Researcher: The target is a phage protein of the NinX family from Paraburkholderia bannensis: MKVSELVGGDLDYWVARARRIAVTLENGVAHIERVRMGVLDGDPIHAFVGRGPYRPSTDWMDGGPLLEEFDVDVTRVYRGEGWGGFFNSIPYECGDPDATGPTPLIAVCRAVVMSVFGEEVPA

The starting antibody Fv is: VH: EVQLVESGGGLVQPGGSLRLSCAASGFTISDYGMHWVRQAPGQGLEWVAYINLWIGKTSYADSVKGRFTISADTSKNTAYLQMNSLRAEDTAVYYCARNRSDPDELPPLYYFAYWGQGTLVTVSS VL: DIQMTQSPSSLSASVGDRVTITCRASQSAGKNLAWYQQKPGKAPKLLIYSVDTLYSGVPSRFSGSRSGTDFTLTISSLQPEDFATYYCQQPNPKRLTWTFGQGTKVEIK

Modeller: All structures and binding outcomes here are computed, not measured.

Researcher: Numbering each chain sequentially, with target residues unprefixed, does H:p.Tyr110Arg + L:p.Ala29Ile + L:p.Pro93Val improve binding?

Modeller: No, predicted binding is far worse. In the starting design, our reference, H:Tyr110 in CDR-H3 hydrogen-bonds to the Ser115 backbone, L:Ala29 in CDR-L1 grazes Ile90 and Cys94, and L:Pro93 in CDR-L3 rests against Phe87 and Asn88. The variant cannot be placed reliably, and no single mutation can be blamed.

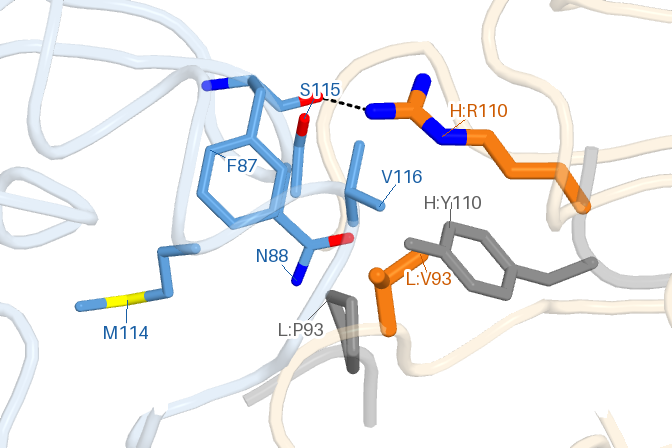
L:p.Pro93Val and H:p.Tyr110Arg, with old side chains gray, new ones orange, and target residues including Phe87 and Ser115 blue. Each close-up shows one of several predicted models, with close polar atoms joined by dashes; the text follows the consensus of the predictions, so the two can differ.

Researcher: If built, would H:p.Tyr110Lys + L:p.Gly30His + L:p.Pro93Val beat the reference?

Modeller: Probably not; it is predicted to fall short. L:His30 hydrogen-bonds to Asn88, and L:Lys31 gains a salt bridge to Asp73. However, H:Lys110 lacks the Ser115 bond, L:Val93 leaves Phe87 and Asn88 for Ser115, and H:Pro103 loses hold of Arg20.

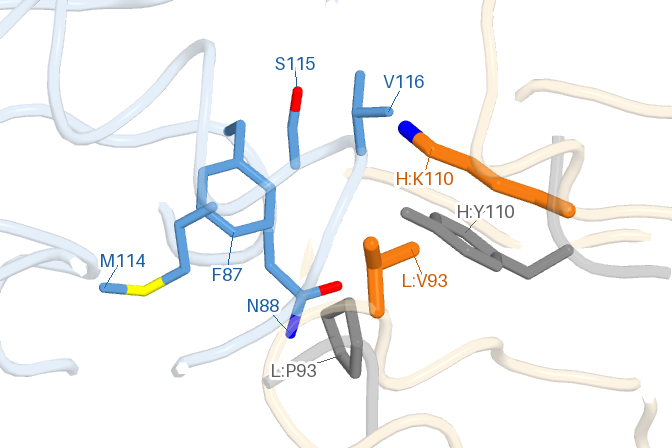
L:p.Pro93Val and H:p.Tyr110Lys with target Phe87, Asn88 and Ser115.

Researcher: H:p.Lys57Trp + H:p.Tyr110His + L:p.Asn32His would impair recognition. True or false?

Modeller: True, predicted recognition suffers badly. All three original residues make hydrogen bonds: H:Lys57 in CDR-H2 to the Phe117 and Glu120 backbones, H:Tyr110 to Ser115, and L:Asn32 to Asn88. Disturbing them together may be too much, though there is no dependable pose to inspect.

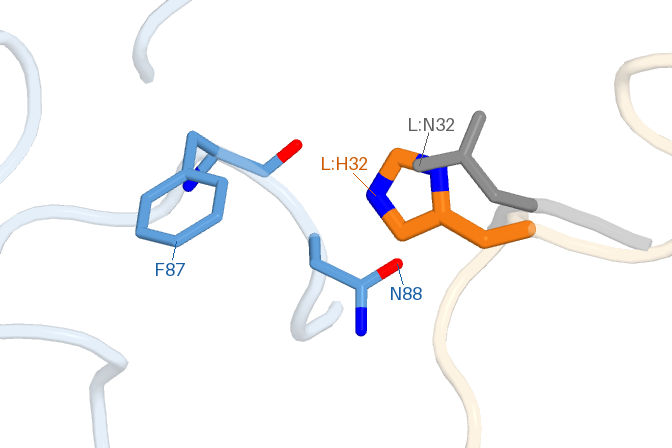
L:p.Asn32His laid onto the reference pose, with target Phe87 and Asn88.

Researcher: Does H:p.Tyr110Glu improve binding?

Modeller: No, it makes predicted binding far worse, and no convincing pose emerges. Tyrosine can donate a hydrogen bond to the Ser115 backbone. Charged glutamate cannot, and the backbone oxygens of that helix may repel it.

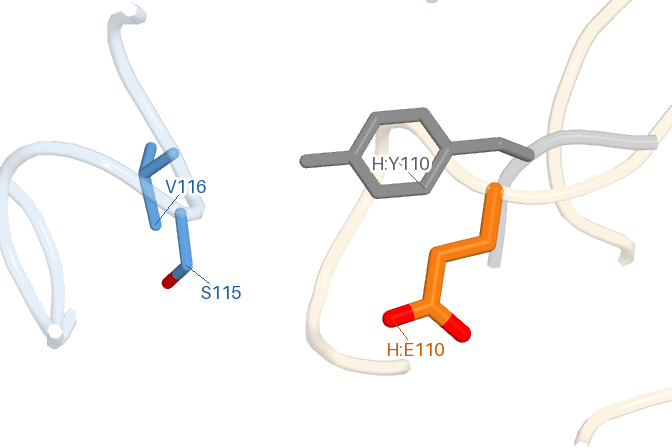
H:p.Tyr110Glu with target Ser115 and Val116.

Researcher: Would an H:p.Tyr110Arg variant beat the reference?

Modeller: Most likely, yes; predicted binding improves, making this the reference. The contacts don't explain why: arginine finds no steady partner, and both the Ser115 bond and the H:Pro103 bond to Arg20 disappear. The first variant's failure therefore seems to involve its other mutations or the combination.

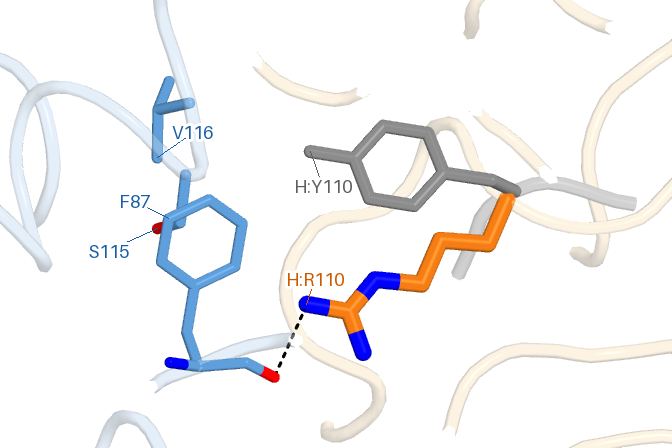
H:p.Tyr110Arg with target Phe87, Ser115 and Val116.

Researcher: L:p.Arg95Lys would impair recognition. True or false?

Modeller: False; recognition is predicted to improve, and the mutation is kept. In CDR-L3, arginine only brushes Glu119, whereas lysine lies against it and forms a salt bridge. The charge is unchanged, so the shorter side chain probably fits better. Backbone hydrogen bonds also form from H:Pro103 to Arg20 and from L:Asn32 to Asn88.

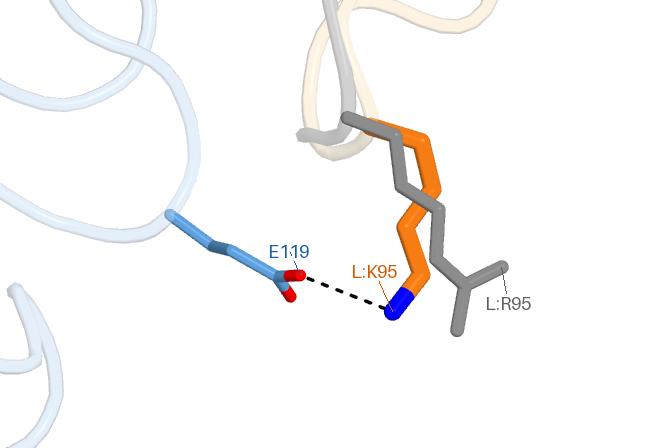
L:p.Arg95Lys with target Glu119.

Researcher: Does L:p.Gly30Lys improve binding?

Modeller: No, it is predicted to be roughly neutral and isn't kept. Glycine skims the Asn88 to Ile90 loop. Lysine settles against it, bonds to the Asp71 and Asn88 backbones, and pairs with Asp73. But L:Lys31 and L:Asn32 lose backbone bonds to Asn88, which may cancel the gain.

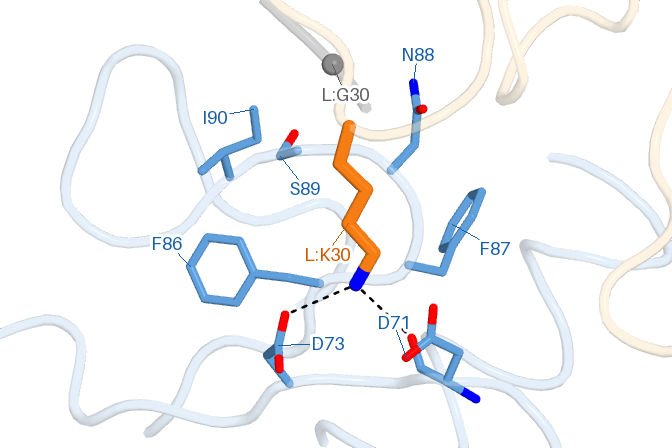
L:p.Gly30Lys with target Asp71, Asp73, Asn88 and Ile90.

Researcher: If built, would H:p.Pro107Tyr outperform the reference?

Modeller: Probably not; it is expected to fall far short. This CDR-H3 proline sits against Phe70, while tyrosine merely grazes Asp71 and Phe87. H:Leu109 also replaces H:Pro108 against Val116, suggesting that the loop rearranges. A new salt bridge from H:Asp31 to Arg20 doesn't compensate.

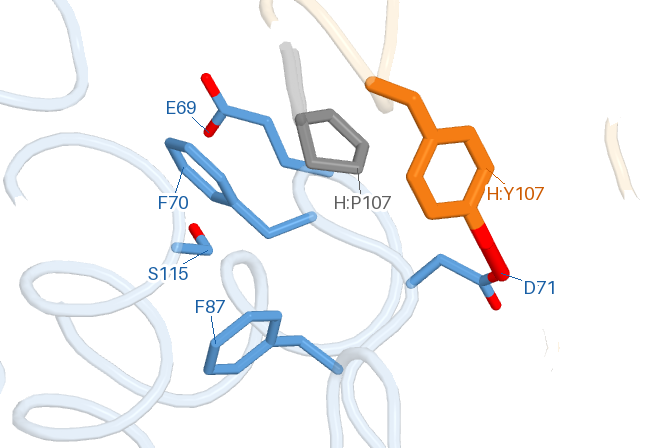
H:p.Pro107Tyr with target Phe70, Asp71 and Phe87.

Researcher: H:p.Trp54Tyr + H:p.Asp104Arg + H:p.Pro107Gly would impair recognition. True or false?

Modeller: True, modelled recognition declines. H:Arg104 gains a salt bridge to Glu69, but the smaller H:Tyr54 in CDR-H2 keeps only Arg20, losing Val116. H:Gly107 gives up Phe70, and H:Leu106 leaves both Glu69 and Phe70. The lost nonpolar contact plausibly outweighs the new charge pair.

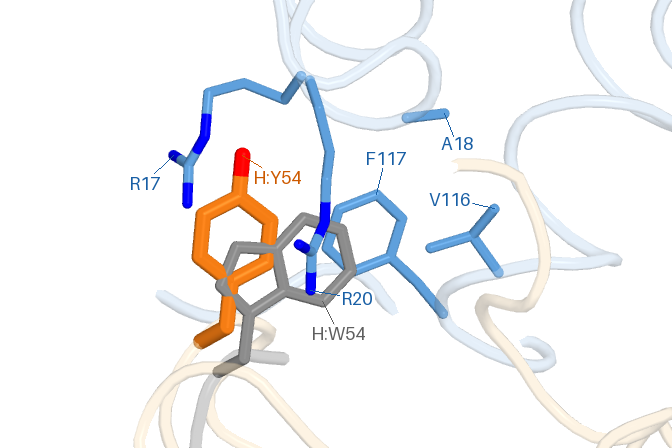
H:p.Trp54Tyr with target Arg20, Val116 and Phe117.

Researcher: Does H:p.Leu106Tyr + L:p.Ser28Asn + L:p.Leu96Met improve binding?

Modeller: No, computed binding is much worse. H:Tyr106 retains Glu69 but loses Phe70, L:Asn28 lacks serine's bond to the Cys94 backbone, and L:Met96 hardly reaches Gly118, where leucine rests. The binder shifts, and H:Pro107 also leaves Phe70, so the individual effects can't be separated.

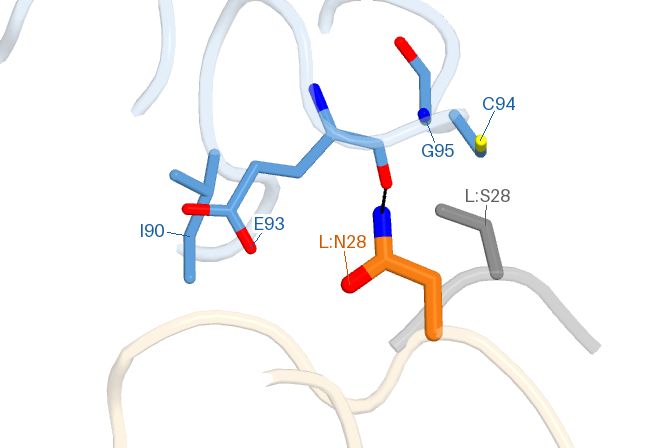
L:p.Ser28Asn with target Glu93, Cys94 and Gly95.

Researcher: Would an H:p.Arg110Leu variant beat the reference?

Modeller: Probably not; it is predicted to trail by a wide margin. In the current reference, H:Arg110 hydrogen-bonds to the Val116 backbone. Leucine's side chain cannot, and it finds no lasting contact, while H:Pro108 loses Val116 too. Together with glutamate's result, this suggests a preference for a long hydrogen-bond donor.

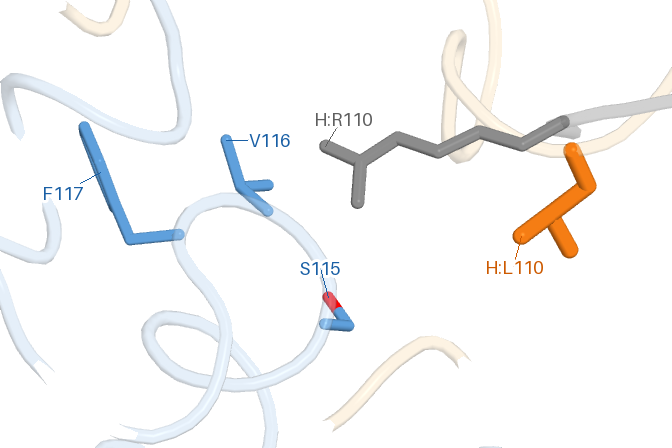
H:p.Arg110Leu with target Ser115, Val116 and Phe117.

Researcher: H:p.Asn99Asp + L:p.Gly30Lys + L:p.Pro93Val would impair recognition. True or false?

Modeller: False; predicted recognition improves, and all three enter the reference. L:Lys30 again pairs with Asp73 and bonds to the Asp71 and Asn88 backbones, while its neighbours lose backbone bonds to Asn88. L:Val93 keeps proline's contacts with Phe87 and Asn88, and neither H:Asn99 nor H:Asp99 in CDR-H3 steadily touches the target. Since L:Lys30 alone is neutral, the other mutations or the combination presumably matter, though the contacts don't show how.

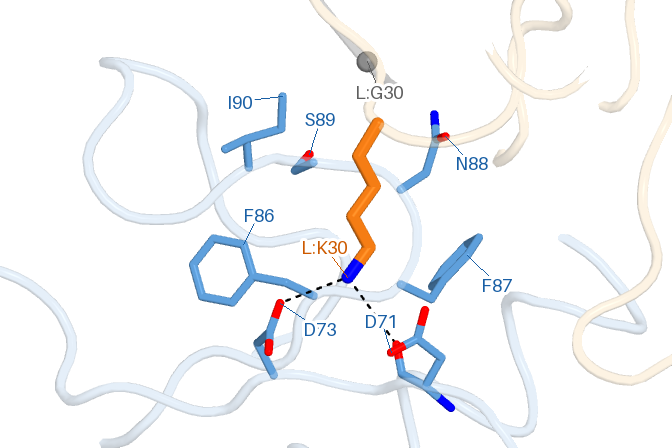
L:p.Gly30Lys with target Asp71, Asp73 and Asn88, the earlier binder laid onto the variant's pose.

Researcher: Does H:p.Ile55Met + L:p.Asn32Ser + L:p.Leu96Phe improve binding?

Modeller: No, predicted binding worsens. L:Ser32 still bonds to Asn88 and L:Phe96 adds contact with Phe117, but H:Met55 in CDR-H2 loses isoleucine's contact with Val116. The H:Lys57 bond to Glu120 also goes, as does the close fit of L:Lys95 against Glu119. These losses may add up.

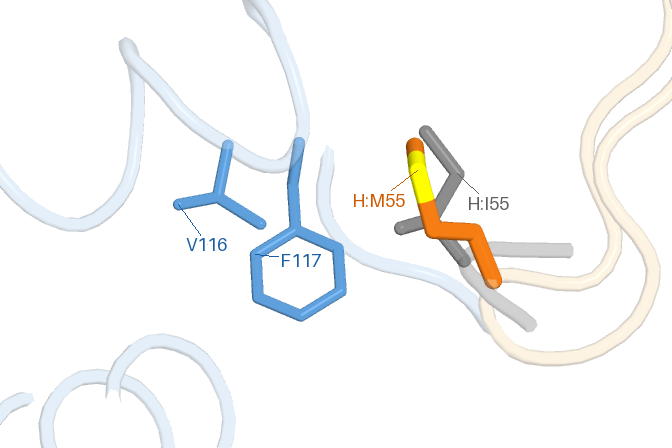
H:p.Ile55Met with target Val116 and Phe117.

Researcher: If built, would H:p.Leu106Val beat the reference?

Modeller: Probably not; they are predicted to be even, so leucine stays. The shorter valine loses Glu69 but still meets Phe70, suggesting that the aromatic ring is the more important partner for this CDR-H3 position.

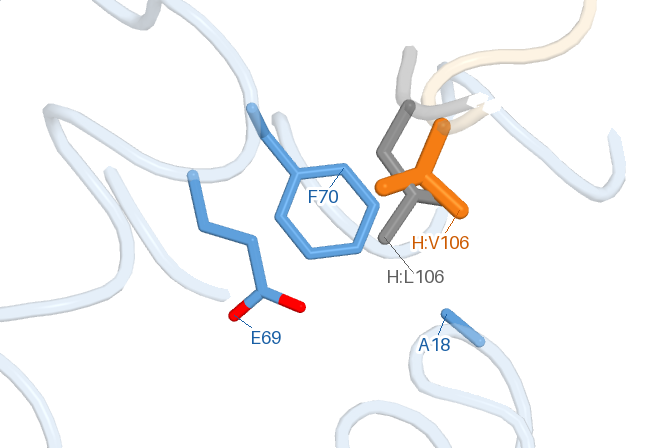
H:p.Leu106Val with target Glu69 and Phe70.

Researcher: H:p.Arg110Tyr + L:p.Ala29Lys + L:p.Val93Pro would impair recognition. True or false?

Modeller: False; modelled recognition holds steady, and the reference stands. H:Tyr110 bonds to Ser115 alone, where arginine now reaches both Ser115 and Val116, and L:Pro93 keeps valine's partners. L:Lys29 adds bonds to the Ile90 and Glu93 backbones and H:Asp104 pairs with Arg20, but L:Lys30 loses its links to Asp71 and Asp73. Gains and losses appear to balance.

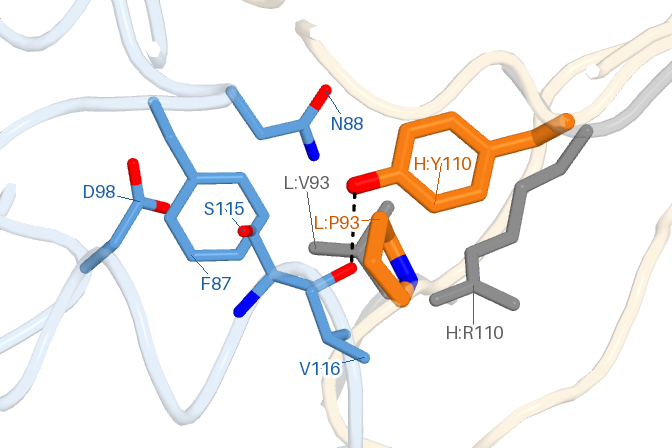
L:p.Val93Pro and H:p.Arg110Tyr with target Phe87, Asn88, Ser115 and Val116.

Researcher: Does H:p.Pro107Leu improve binding?

Modeller: No, it weakens predicted binding. Leucine still lies against Phe70, so the contacts don't explain the drop. With the tyrosine and glycine variants also behind, proline's rigid ring may be shaping the loop.

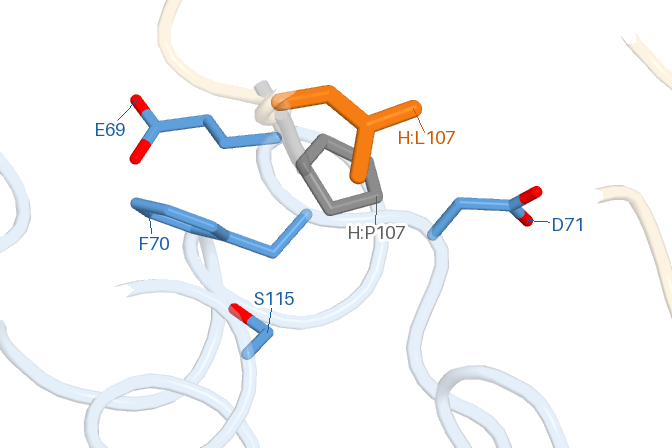
H:p.Pro107Leu with target Glu69, Phe70 and Asp71.

Researcher: Would H:p.Leu106Met + L:p.Ala29Val + L:p.Val93Pro outperform the reference?

Modeller: Probably not; they are expected to be level, and the reference is retained. H:Met106 keeps Phe70 without Glu69, as valine does there. L:Val29, like alanine, only skims Asn88 and Ile90, and L:Pro93 maintains contact with Phe87 and Asn88.

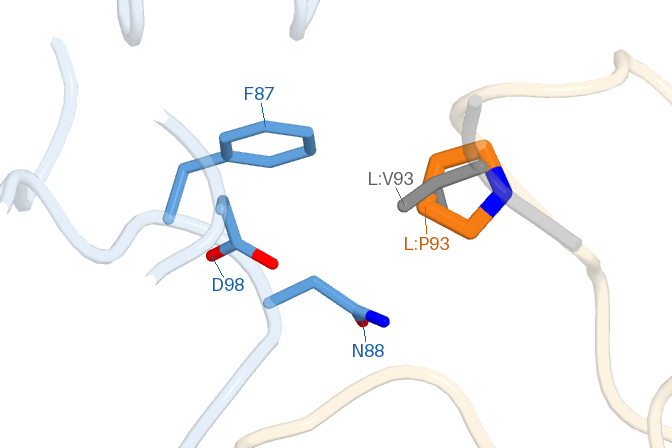
L:p.Val93Pro with target Phe87, Asn88 and Asp98.

Researcher: Which design is best overall?

Modeller: The one carrying H:p.Asn99Asp + H:p.Tyr110Arg + L:p.Gly30Lys + L:p.Pro93Val + L:p.Arg95Lys. It is predicted to bind far better than the start, with a confidently modelled interface: VH: EVQLVESGGGLVQPGGSLRLSCAASGFTISDYGMHWVRQAPGQGLEWVAYINLWIGKTSYADSVKGRFTISADTSKNTAYLQMNSLRAEDTAVYYCARDRSDPDELPPLRYFAYWGQGTLVTVSS VL: DIQMTQSPSSLSASVGDRVTITCRASQSAKKNLAWYQQKPGKAPKLLIYSVDTLYSGVPSRFSGSRSGTDFTLTISSLQPEDFATYYCQQPNVKKLTWTFGQGTKVEIK

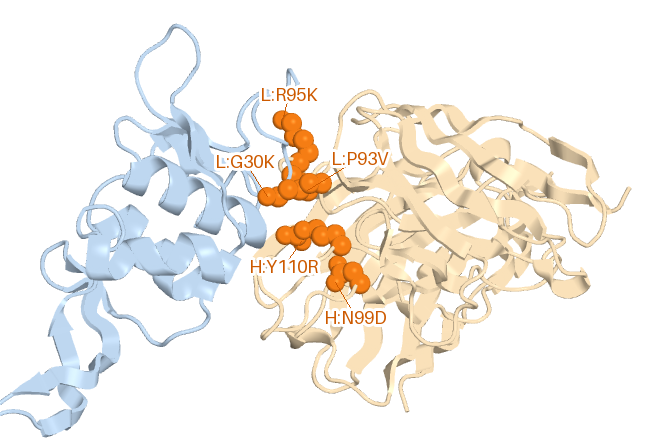
The final complex, with the target pale blue, the binder pale orange and side chains that differ from the start as orange spheres.

Researcher: What does this target want from a binder?

Modeller: From the heavy chain, the predictions favor nonpolar cover for the target's helices: H:Trp54 and H:Ile55 over Val116 and Phe117, H:Pro108 on Val116, and H:Leu106 and H:Pro107 on Phe70. H:106 tolerates valine or, in combination, methionine, whereas H:107 prefers proline. Long donors suit the nearby backbone, with H:Lys57 reaching Phe117 and Glu120, and H:Arg110 reaching Ser115 and Val116. Tyrosine is workable at H:110, but arginine wins the direct comparison.

From the light chain, they favor lysines facing acidic residues: L:Lys30 at Asp73, L:Lys31 at Asp71, L:Lys94 at Asp98 and L:Lys95 at Glu119. The framework's L:Arg66 pairs with Glu93. The Phe87 and Asn88 loop takes a hydrogen bond from L:Asn32 and compact nonpolar contact from valine or proline at L:93.

They argue against glutamate or leucine at H:110, replacing H:Pro107, and giving up contact with Phe70 or Val116 in exchange for an extra salt bridge.